The target is an ImmA/IrrE family metallo-endopeptidase from Selenomonadaceae.

Target sequence: MDVKAKVNQLIKRCGTDNPVAIAKELGIKVMYAPLGGRKYGNYIKYKRVKTIIIDRDILPPHLFRFVFAHELGHAVCTPNENTQWLDQNTLGVNSSRVEYIANHFATELLLNDRYLQDHATSSIYALANQQGVPESFVGFKQ

Starting minibinder sequence: HLPPEEMTPKEREEDAELKLAVSLTIIRSIAEKKVEEYLNTGVTLEETLRSFLREARRIVEVFAAQ

A model of the two together, with the target as the first chain:
Amino acid sequence: MDVKAKVNQLIKRCGTDNPVAIAKELGIKVMYAPLGGRKYGNYIKYKRVKTIIIDRDILPPHLFRFVFAHELGHAVCTPNENTQWLDQNTLGVNSSRVEYIANHFATELLLNDRYLQDHATSSIYALANQQGVPESFVGFKQ
Amino acid sequence: HLPPEEMTPKEREEDAELKLAVSLTIIRSIAEKKVEEYLNTGVTLEETLRSFLREARRIVEVFAAQ
């Protein structure tokens, strides 16, 4: 799967690189719930309805954008695959093809080519920090 | 997400069904974690079940209030 191409197509079609706005444009439901302490988010599909679930208790605000983009990656790239709960312990580790794709999607979206061109004088690590992309995922950018 | 008074009766039914499916999926995940914790730690059966009920009740309250 060409994740970068899919991200670029979405930005063009939706007219935005904001993950929340993209989810709204695609008709993806968003729900907030207390996910049991160590969980940040997940993606669920039920009877063709795609839902992104975000923790309302412990999710650090600076990670919100990446967590949301990660779950959006599941909805866009692997909509029918079973998913793992994203949590504090798995944020820096890729344990499956589905999770790798979601992390790649989130990194490509938050550090998309247009954004990098508009901020060409800053290092990619500075931009990742600004966008909430964990440093361990910067190498996913193509 | 629409306020309830702006939704048609059918849309309210579909919304309720979705919330039920999502909340039960979350509760199932909590249960699986509690089994894992019981098997891998020294927690008692009683504490495991009490902990599960506390977390599950929070989910019910969140989705029942919407």

All structures and binding effects described here are computed predictions rather than measurements.

## Mutant 1: Val62Ile

Problem: Suppose Val62Ile is introduced into the starting binder. What happens to predicted binding?

Solution: Predicted binding decreases, so the start remains the parent sequence, the best design so far. Val62, in the binder's second helix, rests against target Ala33 and Pro34. Isoleucine's extra carbon may crowd this spot, but the mutant cannot be placed reliably on the target, leaving its contacts unknown.

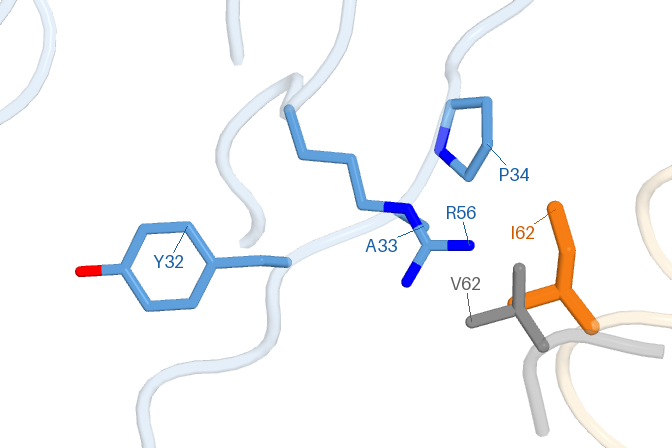
Val62Ile, with the old side chain in gray, the new one in orange, and target Tyr32, Ala33, Pro34 and Arg56 in blue. Each close-up shows one of several predicted models, with close polar atoms joined by dashes; the discussion ignores those that don't recur across predictions.

## Mutant 2: Ile59Val

Problem: Is the Ile59Val mutant predicted to bind worse than the parent sequence?

Solution: No, it is predicted to bind better and becomes the parent sequence. In the second helix, Ile59 presses against target Pro34, which the shorter valine only grazes. Elsewhere, binder Leu18 gains contact with target Lys29, while binder Arg58 nears the similarly charged target Arg56. Less bulk beside the rigid proline may let the binder settle more comfortably.

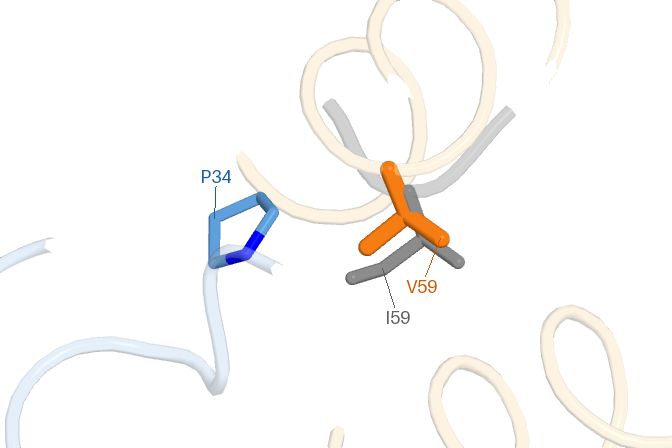
Ile59Val beside target Pro34.

## Mutant 3: Leu18Asn and Ser29Gly

Problem: Claim: the Leu18Asn/Ser29Gly mutant and the parent sequence have about equal predicted affinity. True or false?

Solution: False; predicted affinity falls, and neither substitution is kept. In the first helix, Leu18 touches target Lys29, Met31, Tyr46 and Val49, whereas polar asparagine retains only Val49. Glycine gives up Ser29's hydrogen bond and packing with target Trp85. Binder Val22 trades target Met31 for Thr51, and binder Asp15 gains a salt bridge to target Lys29. Lost packing or glycine's tendency to loosen helices could be responsible, but the two substitutions cannot be separated here.

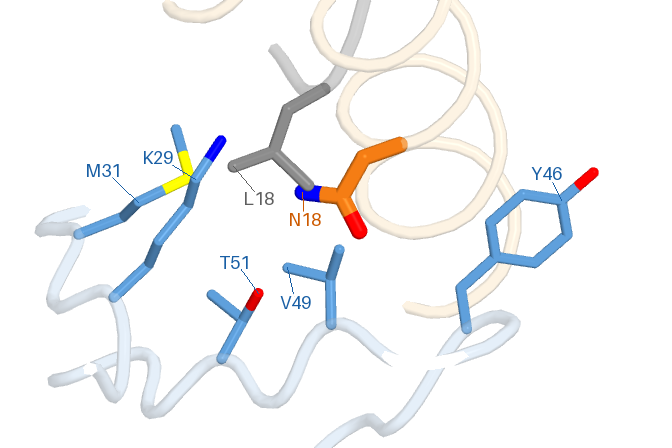
Leu18Asn among target Lys29, Met31, Tyr46, Val49 and Thr51.

## Mutant 4: Ala21Leu and Arg58Leu

Problem: Could you help me check whether the Ala21Leu/Arg58Leu version is predicted to be a better binder than the parent sequence?

Solution: No, it is modelled as a poorer binder and is dropped. Binder position 21 meets target Tyr46 as either alanine or leucine. In the second helix, Arg58 lies against target Pro34 and forms a salt bridge with target Asp57; leucine cannot pair with the acid and hardly reaches the proline. Binder Lys33 also loses a hydrogen bond to the backbone of target Gly36. The missing salt bridge is a plausible cost, though added bulk at position 21 may contribute.

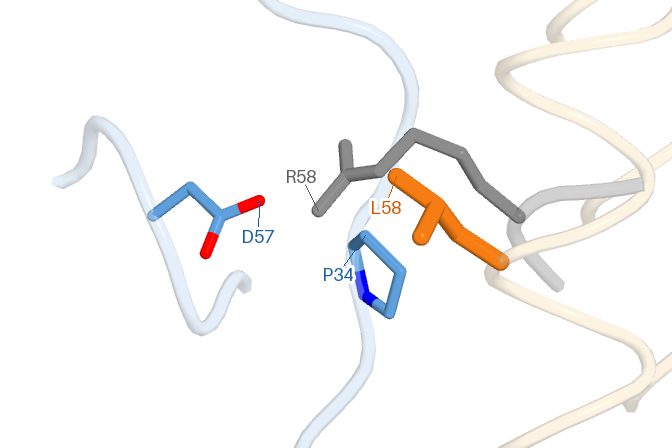
Arg58Leu near target Pro34 and Asp57.

## Mutant 5: Ile26Val

Problem: True or false: Ile26Val weakens predicted binding.

Solution: True, predicted binding weakens, and isoleucine stays. From the first helix, Ile26 reaches target Leu35 and Trp85. Valine, one carbon smaller, keeps only Leu35, and the hydrogen bond from binder Lys33 to the backbone of target Gly36 disappears. Spanning these two hydrophobic target residues probably matters.

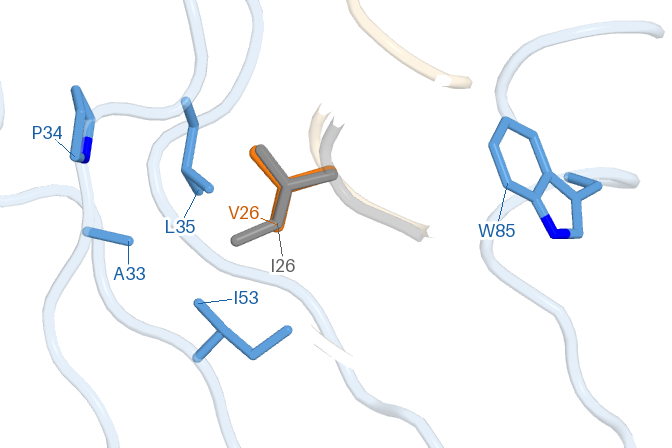
Ile26Val with target Leu35, Ile53 and Trp85.

## Mutant 6: Phe63Tyr

Problem: If Phe63Tyr is introduced, what happens to computed binding?

Solution: Computed binding drops sharply, and the parent sequence stands. Phe63, in the second helix, covers target Met31 and Ala33. Tyrosine adds a hydroxyl that may find neither room nor a hydrogen-bond partner on this nonpolar patch. That explanation is tentative, since the mutant yields no dependable model of the complex.

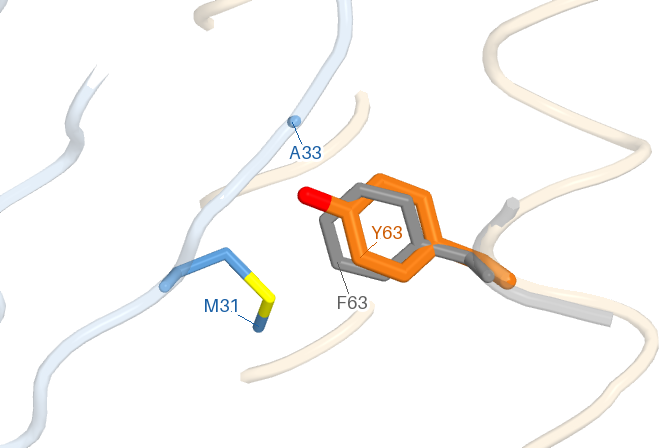
Phe63Tyr beside target Met31 and Ala33.

## Mutant 7: Thr25His and Val62Ala

Problem: Is the Thr25His/Val62Ala mutant expected to bind worse than the parent sequence?

Solution: No, it is expected to bind better, and both substitutions carry forward. In the first helix, Thr25 touches only target Ile44. Histidine keeps that contact and adds hydrogen bonds to target Asn42 and the backbone of target Tyr43. At binder position 62, alanine stays against target Pro34 but lets go of target Arg56. Histidine's longer polar reach and alanine's small size could each help, and neither can be credited alone.

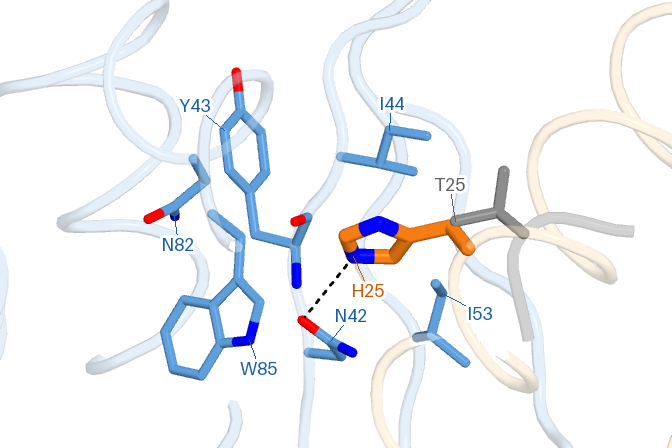
Thr25His among target Asn42, Tyr43, Ile44 and Trp85.

## Mutant 8: Lys33Gln

Problem: Claim: the Lys33Gln mutant and the parent sequence are predicted to bind about equally. True or false?

Solution: False; the mutant is predicted to bind better and is the new parent sequence. Both side chains at this first-helix position lie against target Lys39, and binder Glu37 now also contacts target Arg38. Neutral glutamine probably suits this positively charged target loop better than another lysine does.

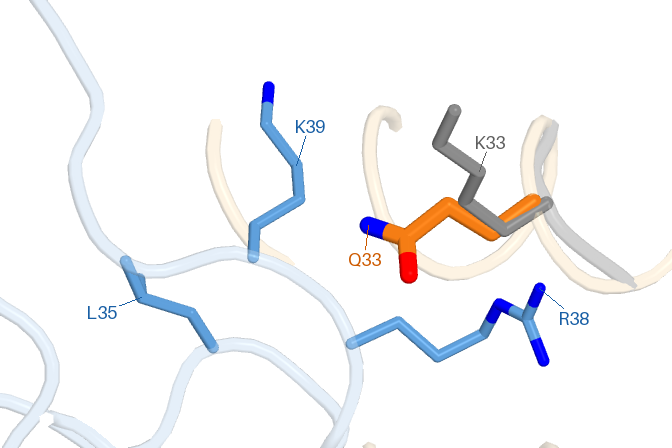
Lys33Gln near target Leu35, Arg38 and Lys39.

## Mutant 9: Gln33Met and Gln66Asn

Problem: I would welcome a second opinion: is the Gln33Met/Gln66Asn version modelled as a better binder than the parent sequence?

Solution: No, their modelled binding is on par, so the parent sequence stays. Met33 preserves glutamine's contact with target Lys39 and adds packing and a backbone hydrogen bond with target Arg38. However, binder Glu37 loses its packing and salt bridge with that arginine, perhaps cancelling the gain. The binder's last residue, 66, has no lasting target contact in either form.

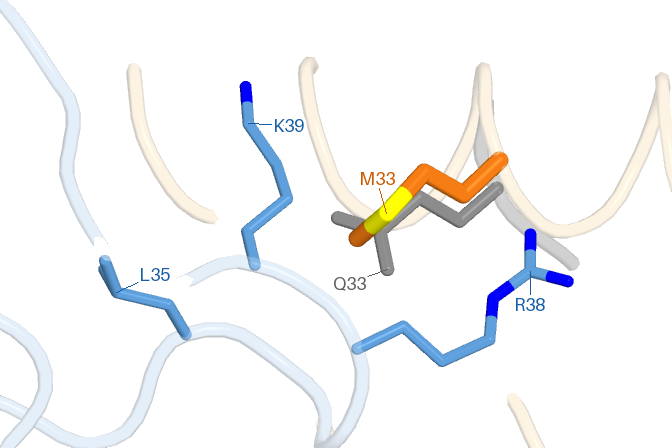
Gln33Met near target Leu35, Arg38 and Lys39.

## Mutant 10: Pro3Ser

Problem: True or false: Pro3Ser is predicted to make a weaker binder.

Solution: False; predicted binding barely shifts, and proline is retained. Position 3 sits in the binder's opening loop, where neither residue consistently meets the target. A new contact between binder Glu32 and target Trp85 brings no evident benefit.

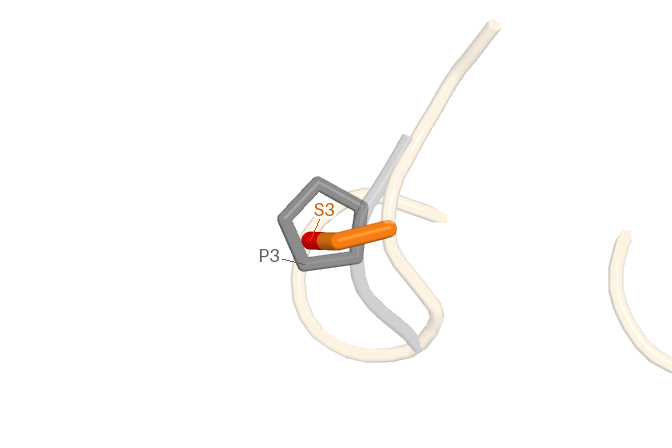
Pro3Ser, with no target residue close enough to be drawn.

## Mutant 11: Val43Lys and Phe63Val

Problem: Suppose Val43Lys and Phe63Val are introduced together. What happens to predicted binding?

Solution: Predicted binding increases, and both enter the parent sequence. Binder loop position 43 has no stable target contact before or after, while Val63 only brushes target Met31 and Ala33, which phenylalanine covers. These local contacts do not explain the gain.

Elsewhere, binder Ile26 and Ser29 regain packing with target Trp85, and binder Ala62 meets target Ala33. Meanwhile, binder His25 loses its hydrogen bond to target Tyr43, and binder Glu37 parts from target Arg38. Removing the ring may let the helices reseat, but a contribution from Lys43 cannot be excluded.

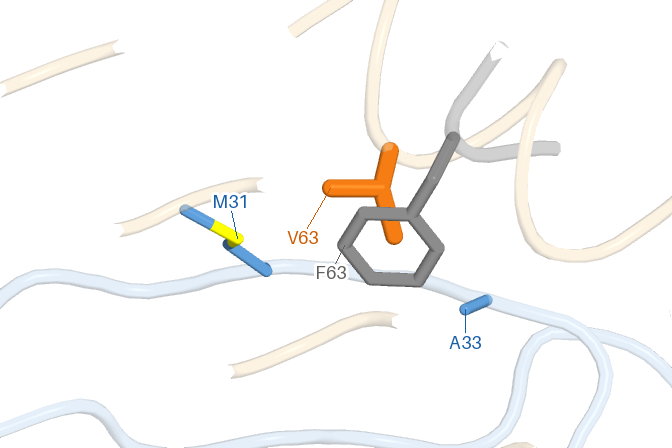
Phe63Val beside target Met31 and Ala33.

## Mutant 12: Ile26Leu

Problem: Is the Ile26Leu mutant computed to bind worse than the parent sequence?

Solution: Yes, its computed binding is worse, so Ile26 remains. Leucine keeps target Leu35 and Ile53 but exchanges target Trp85 for Asn42. Binder Ser29 also loses that tryptophan, and binder Leu18 loses target Met31. Leucine and isoleucine are the same size, so shape appears to matter: like valine, leucine fails to maintain contact with target Trp85.

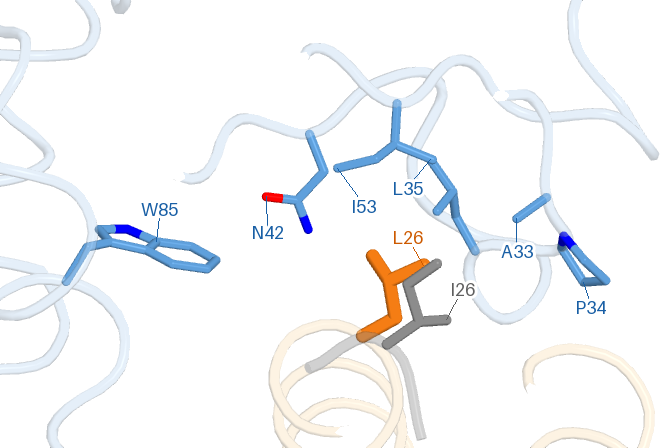
Ile26Leu among target Leu35, Asn42, Ile53 and Trp85.

## Mutant 13: Leu18Val

Problem: Claim: Leu18Val leaves predicted affinity about equal to that of the parent sequence. True or false?

Solution: True, predicted affinity is about equal, and leucine stays. Of target Lys29, Met31, Tyr46 and Val49, valine retains only the last. Other contacts may compensate, as binder His1 and Asp15 engage target Lys29 and binder Val63 settles against target Met31. Asparagine loses the same contacts at position 18, so Mutant 3's decline may owe more to its polarity or to Ser29Gly.

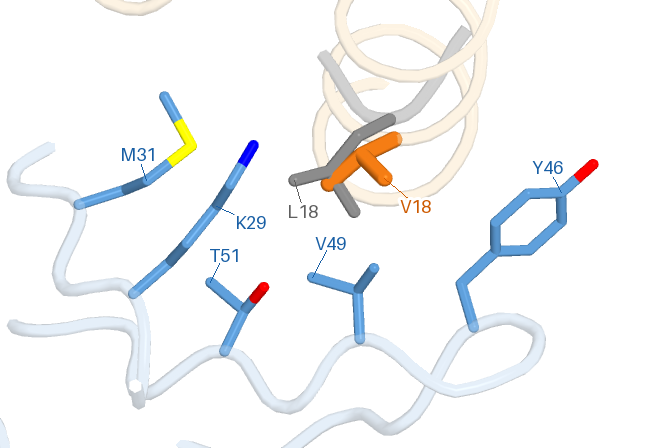
Leu18Val among target Lys29, Met31, Tyr46 and Val49.

## Mutant 14: His1Met and Thr44Ser

Problem: Please help me check: is the His1Met/Thr44Ser version expected to outperform the parent sequence?

Solution: No, expected binding is comparable, and neither substitution is adopted. Met1 leans on target Lys29, whereas histidine has no regular partner. Binder loop position 44 stays unengaged, and binder Val22 loses contact with target Thr51. A contact made by a presumably mobile chain end may be worth little.

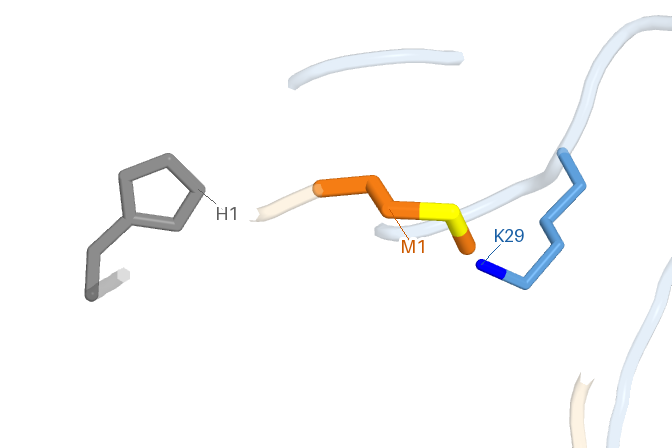
His1Met near target Lys29, with the old binder overlaid on the new pose.

## Mutant 15: His25Phe and Gln66Ala

Problem: True or false: His25Phe with Gln66Ala weakens modelled binding.

Solution: False; modelled binding hardly moves, and the parent sequence is unchanged. His25 hydrogen-bonds to target Asn42 and touches target Ile44 and Trp85. Phenylalanine forfeits the bond but packs against all three, plus target Ile53. Binder Gln66, which in this parent sequence contacts target Met31 and Tyr32 and bonds to the latter's backbone, keeps only Met31 as alanine. Broader nonpolar packing may offset the lost hydrogen bonds.

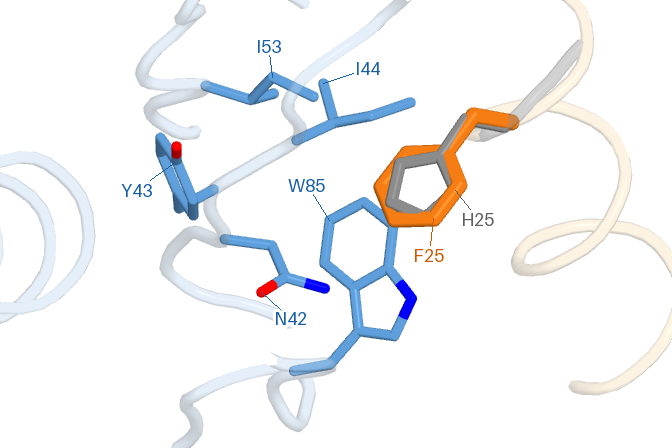
His25Phe among target Asn42, Ile44, Ile53 and Trp85.

## Mutant 16: Gln33Glu

Problem: What happens to predicted binding when Gln33Glu is introduced?

Solution: Predicted binding stays put, and glutamine is kept. Gln33 hydrogen-bonds to the backbone of target Leu35 and touches target Gly36 and Lys39. Glutamate instead lies against target Arg38 and Lys39, forming a salt bridge with the lysine. The attraction may only repay the lost hydrogen bond and the cost of drawing charged groups out of water.

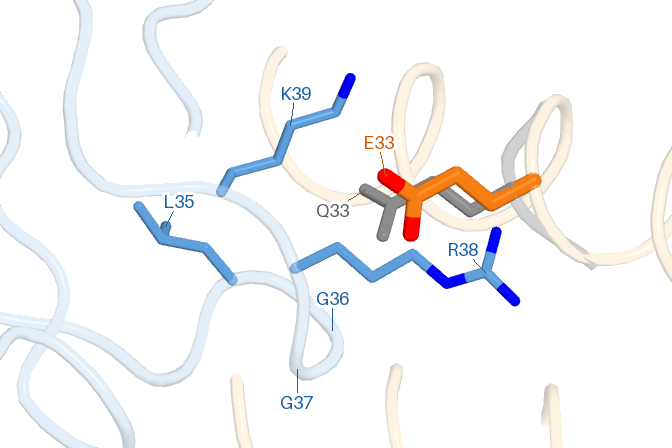
Gln33Glu beside the target loop from Leu35 to Lys39.

## Mutant 17: Lys43Ala and Glu55Ala

Problem: Is the Lys43Ala/Glu55Ala mutant predicted to bind worse than the parent sequence?

Solution: No, it is predicted to be equivalent and is not carried forward. Binder position 43 has no persistent target partner either way. In the second helix, Glu55 sits near the similarly negative target Asp57, and alanine removes that pairing without adding a contact. The repulsion may be mild, or its relief may be offset as binder Arg58 approaches target Arg56.

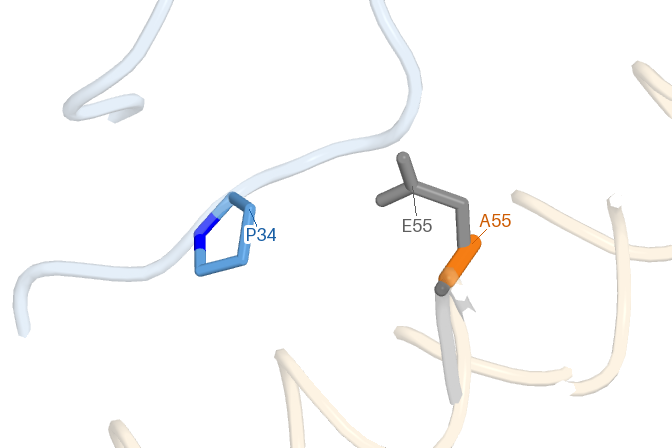
Glu55Ala with target Pro34.

## Mutant 18: Glu17Asp and Gln66Tyr

Problem: Claim: the Glu17Asp/Gln66Tyr mutant roughly matches the parent sequence in computed binding. True or false?

Solution: True, computed binding is about the same, and the parent sequence stays. In the first helix, Glu17 packs against and hydrogen-bonds to target Tyr46 and forms a salt bridge with target Lys47. The shorter aspartate scarcely reaches either. Tyr66 preserves contact with target Met31 and the backbone hydrogen bond to target Tyr32, though not the packing there. The contacts do not show why these losses cost so little.

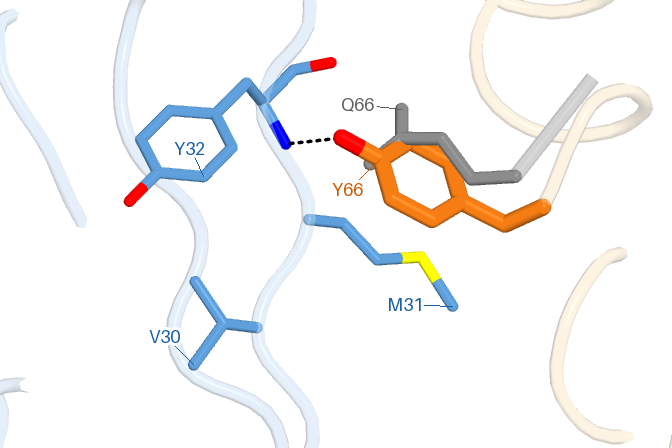
Gln66Tyr beside target Val30, Met31 and Tyr32.

## Mutant 19: Glu17Lys and Gln33Glu

Problem: Could you check whether the Glu17Lys/Gln33Glu version is predicted to bind better than the parent sequence?

Solution: No, they are predicted to be on par, and neither substitution is kept. Lys17 still rests on target Tyr46, but loses the hydrogen bond and puts a positive charge beside target Lys47. Binder Glu14 takes over the salt bridge to that lysine. Glu33 again trades the bond to target Leu35 for a salt bridge with target Lys39. These new pairings may cushion the charge reversal.

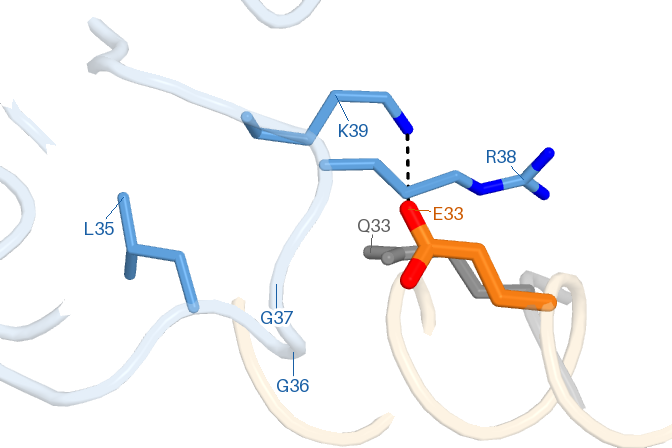
Gln33Glu with target Leu35, Gly36, Gly37, Arg38 and Lys39.

## The resulting design

Mutant 11 is the best design overall, with far better predicted binding than the start and a confidently modelled interface. It carries Thr25His, Lys33Gln, Val43Lys, Ile59Val, Val62Ala and Phe63Val.

Final sequence: HLPPEEMTPKEREEDAELKLAVSLHIIRSIAEQKVEEYLNTGKTLEETLRSFLREARRVVEAVAAQ

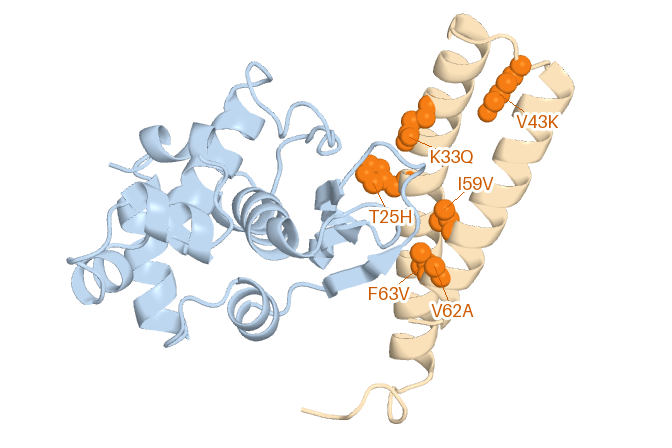
The whole final complex, with the target in pale blue, the binder in pale orange and side chains that differ from the start as orange spheres.

## What this target wants from a binder

The predictions favor a first helix that carries most of the interface, with binder Leu18, Ala21, Val22 and Ile26 forming a hydrophobic face against target Met31, Leu35, Tyr46, Val49, Ile53 and Trp85. Binder position 26 prefers isoleucine to valine or leucine, apparently for its reach to target Trp85, while position 18 accepts leucine or valine. A ring appears to suit binder position 25, beside target Asn42 and Ile44, although histidine and phenylalanine each come with a second substitution. At binder position 33, facing target Lys39, glutamine is favored over lysine, and glutamate does about as well as glutamine.

On the second helix, the predictions favor compact nonpolar side chains near target Met31, Ala33 and Pro34. The evidence is direct for binder Val59 and comes from paired substitutions for Ala62 and Val63. Binder Arg58 supplies a salt bridge to target Asp57 that is probably worth preserving. Binder positions 1, 3, 17, 43, 44, 55 and 66 appear tolerant of the substitutions examined.

The predictions argue against isoleucine at binder position 62, the pairs Leu18Asn/Ser29Gly and Ala21Leu/Arg58Leu, and above all tyrosine at position 63.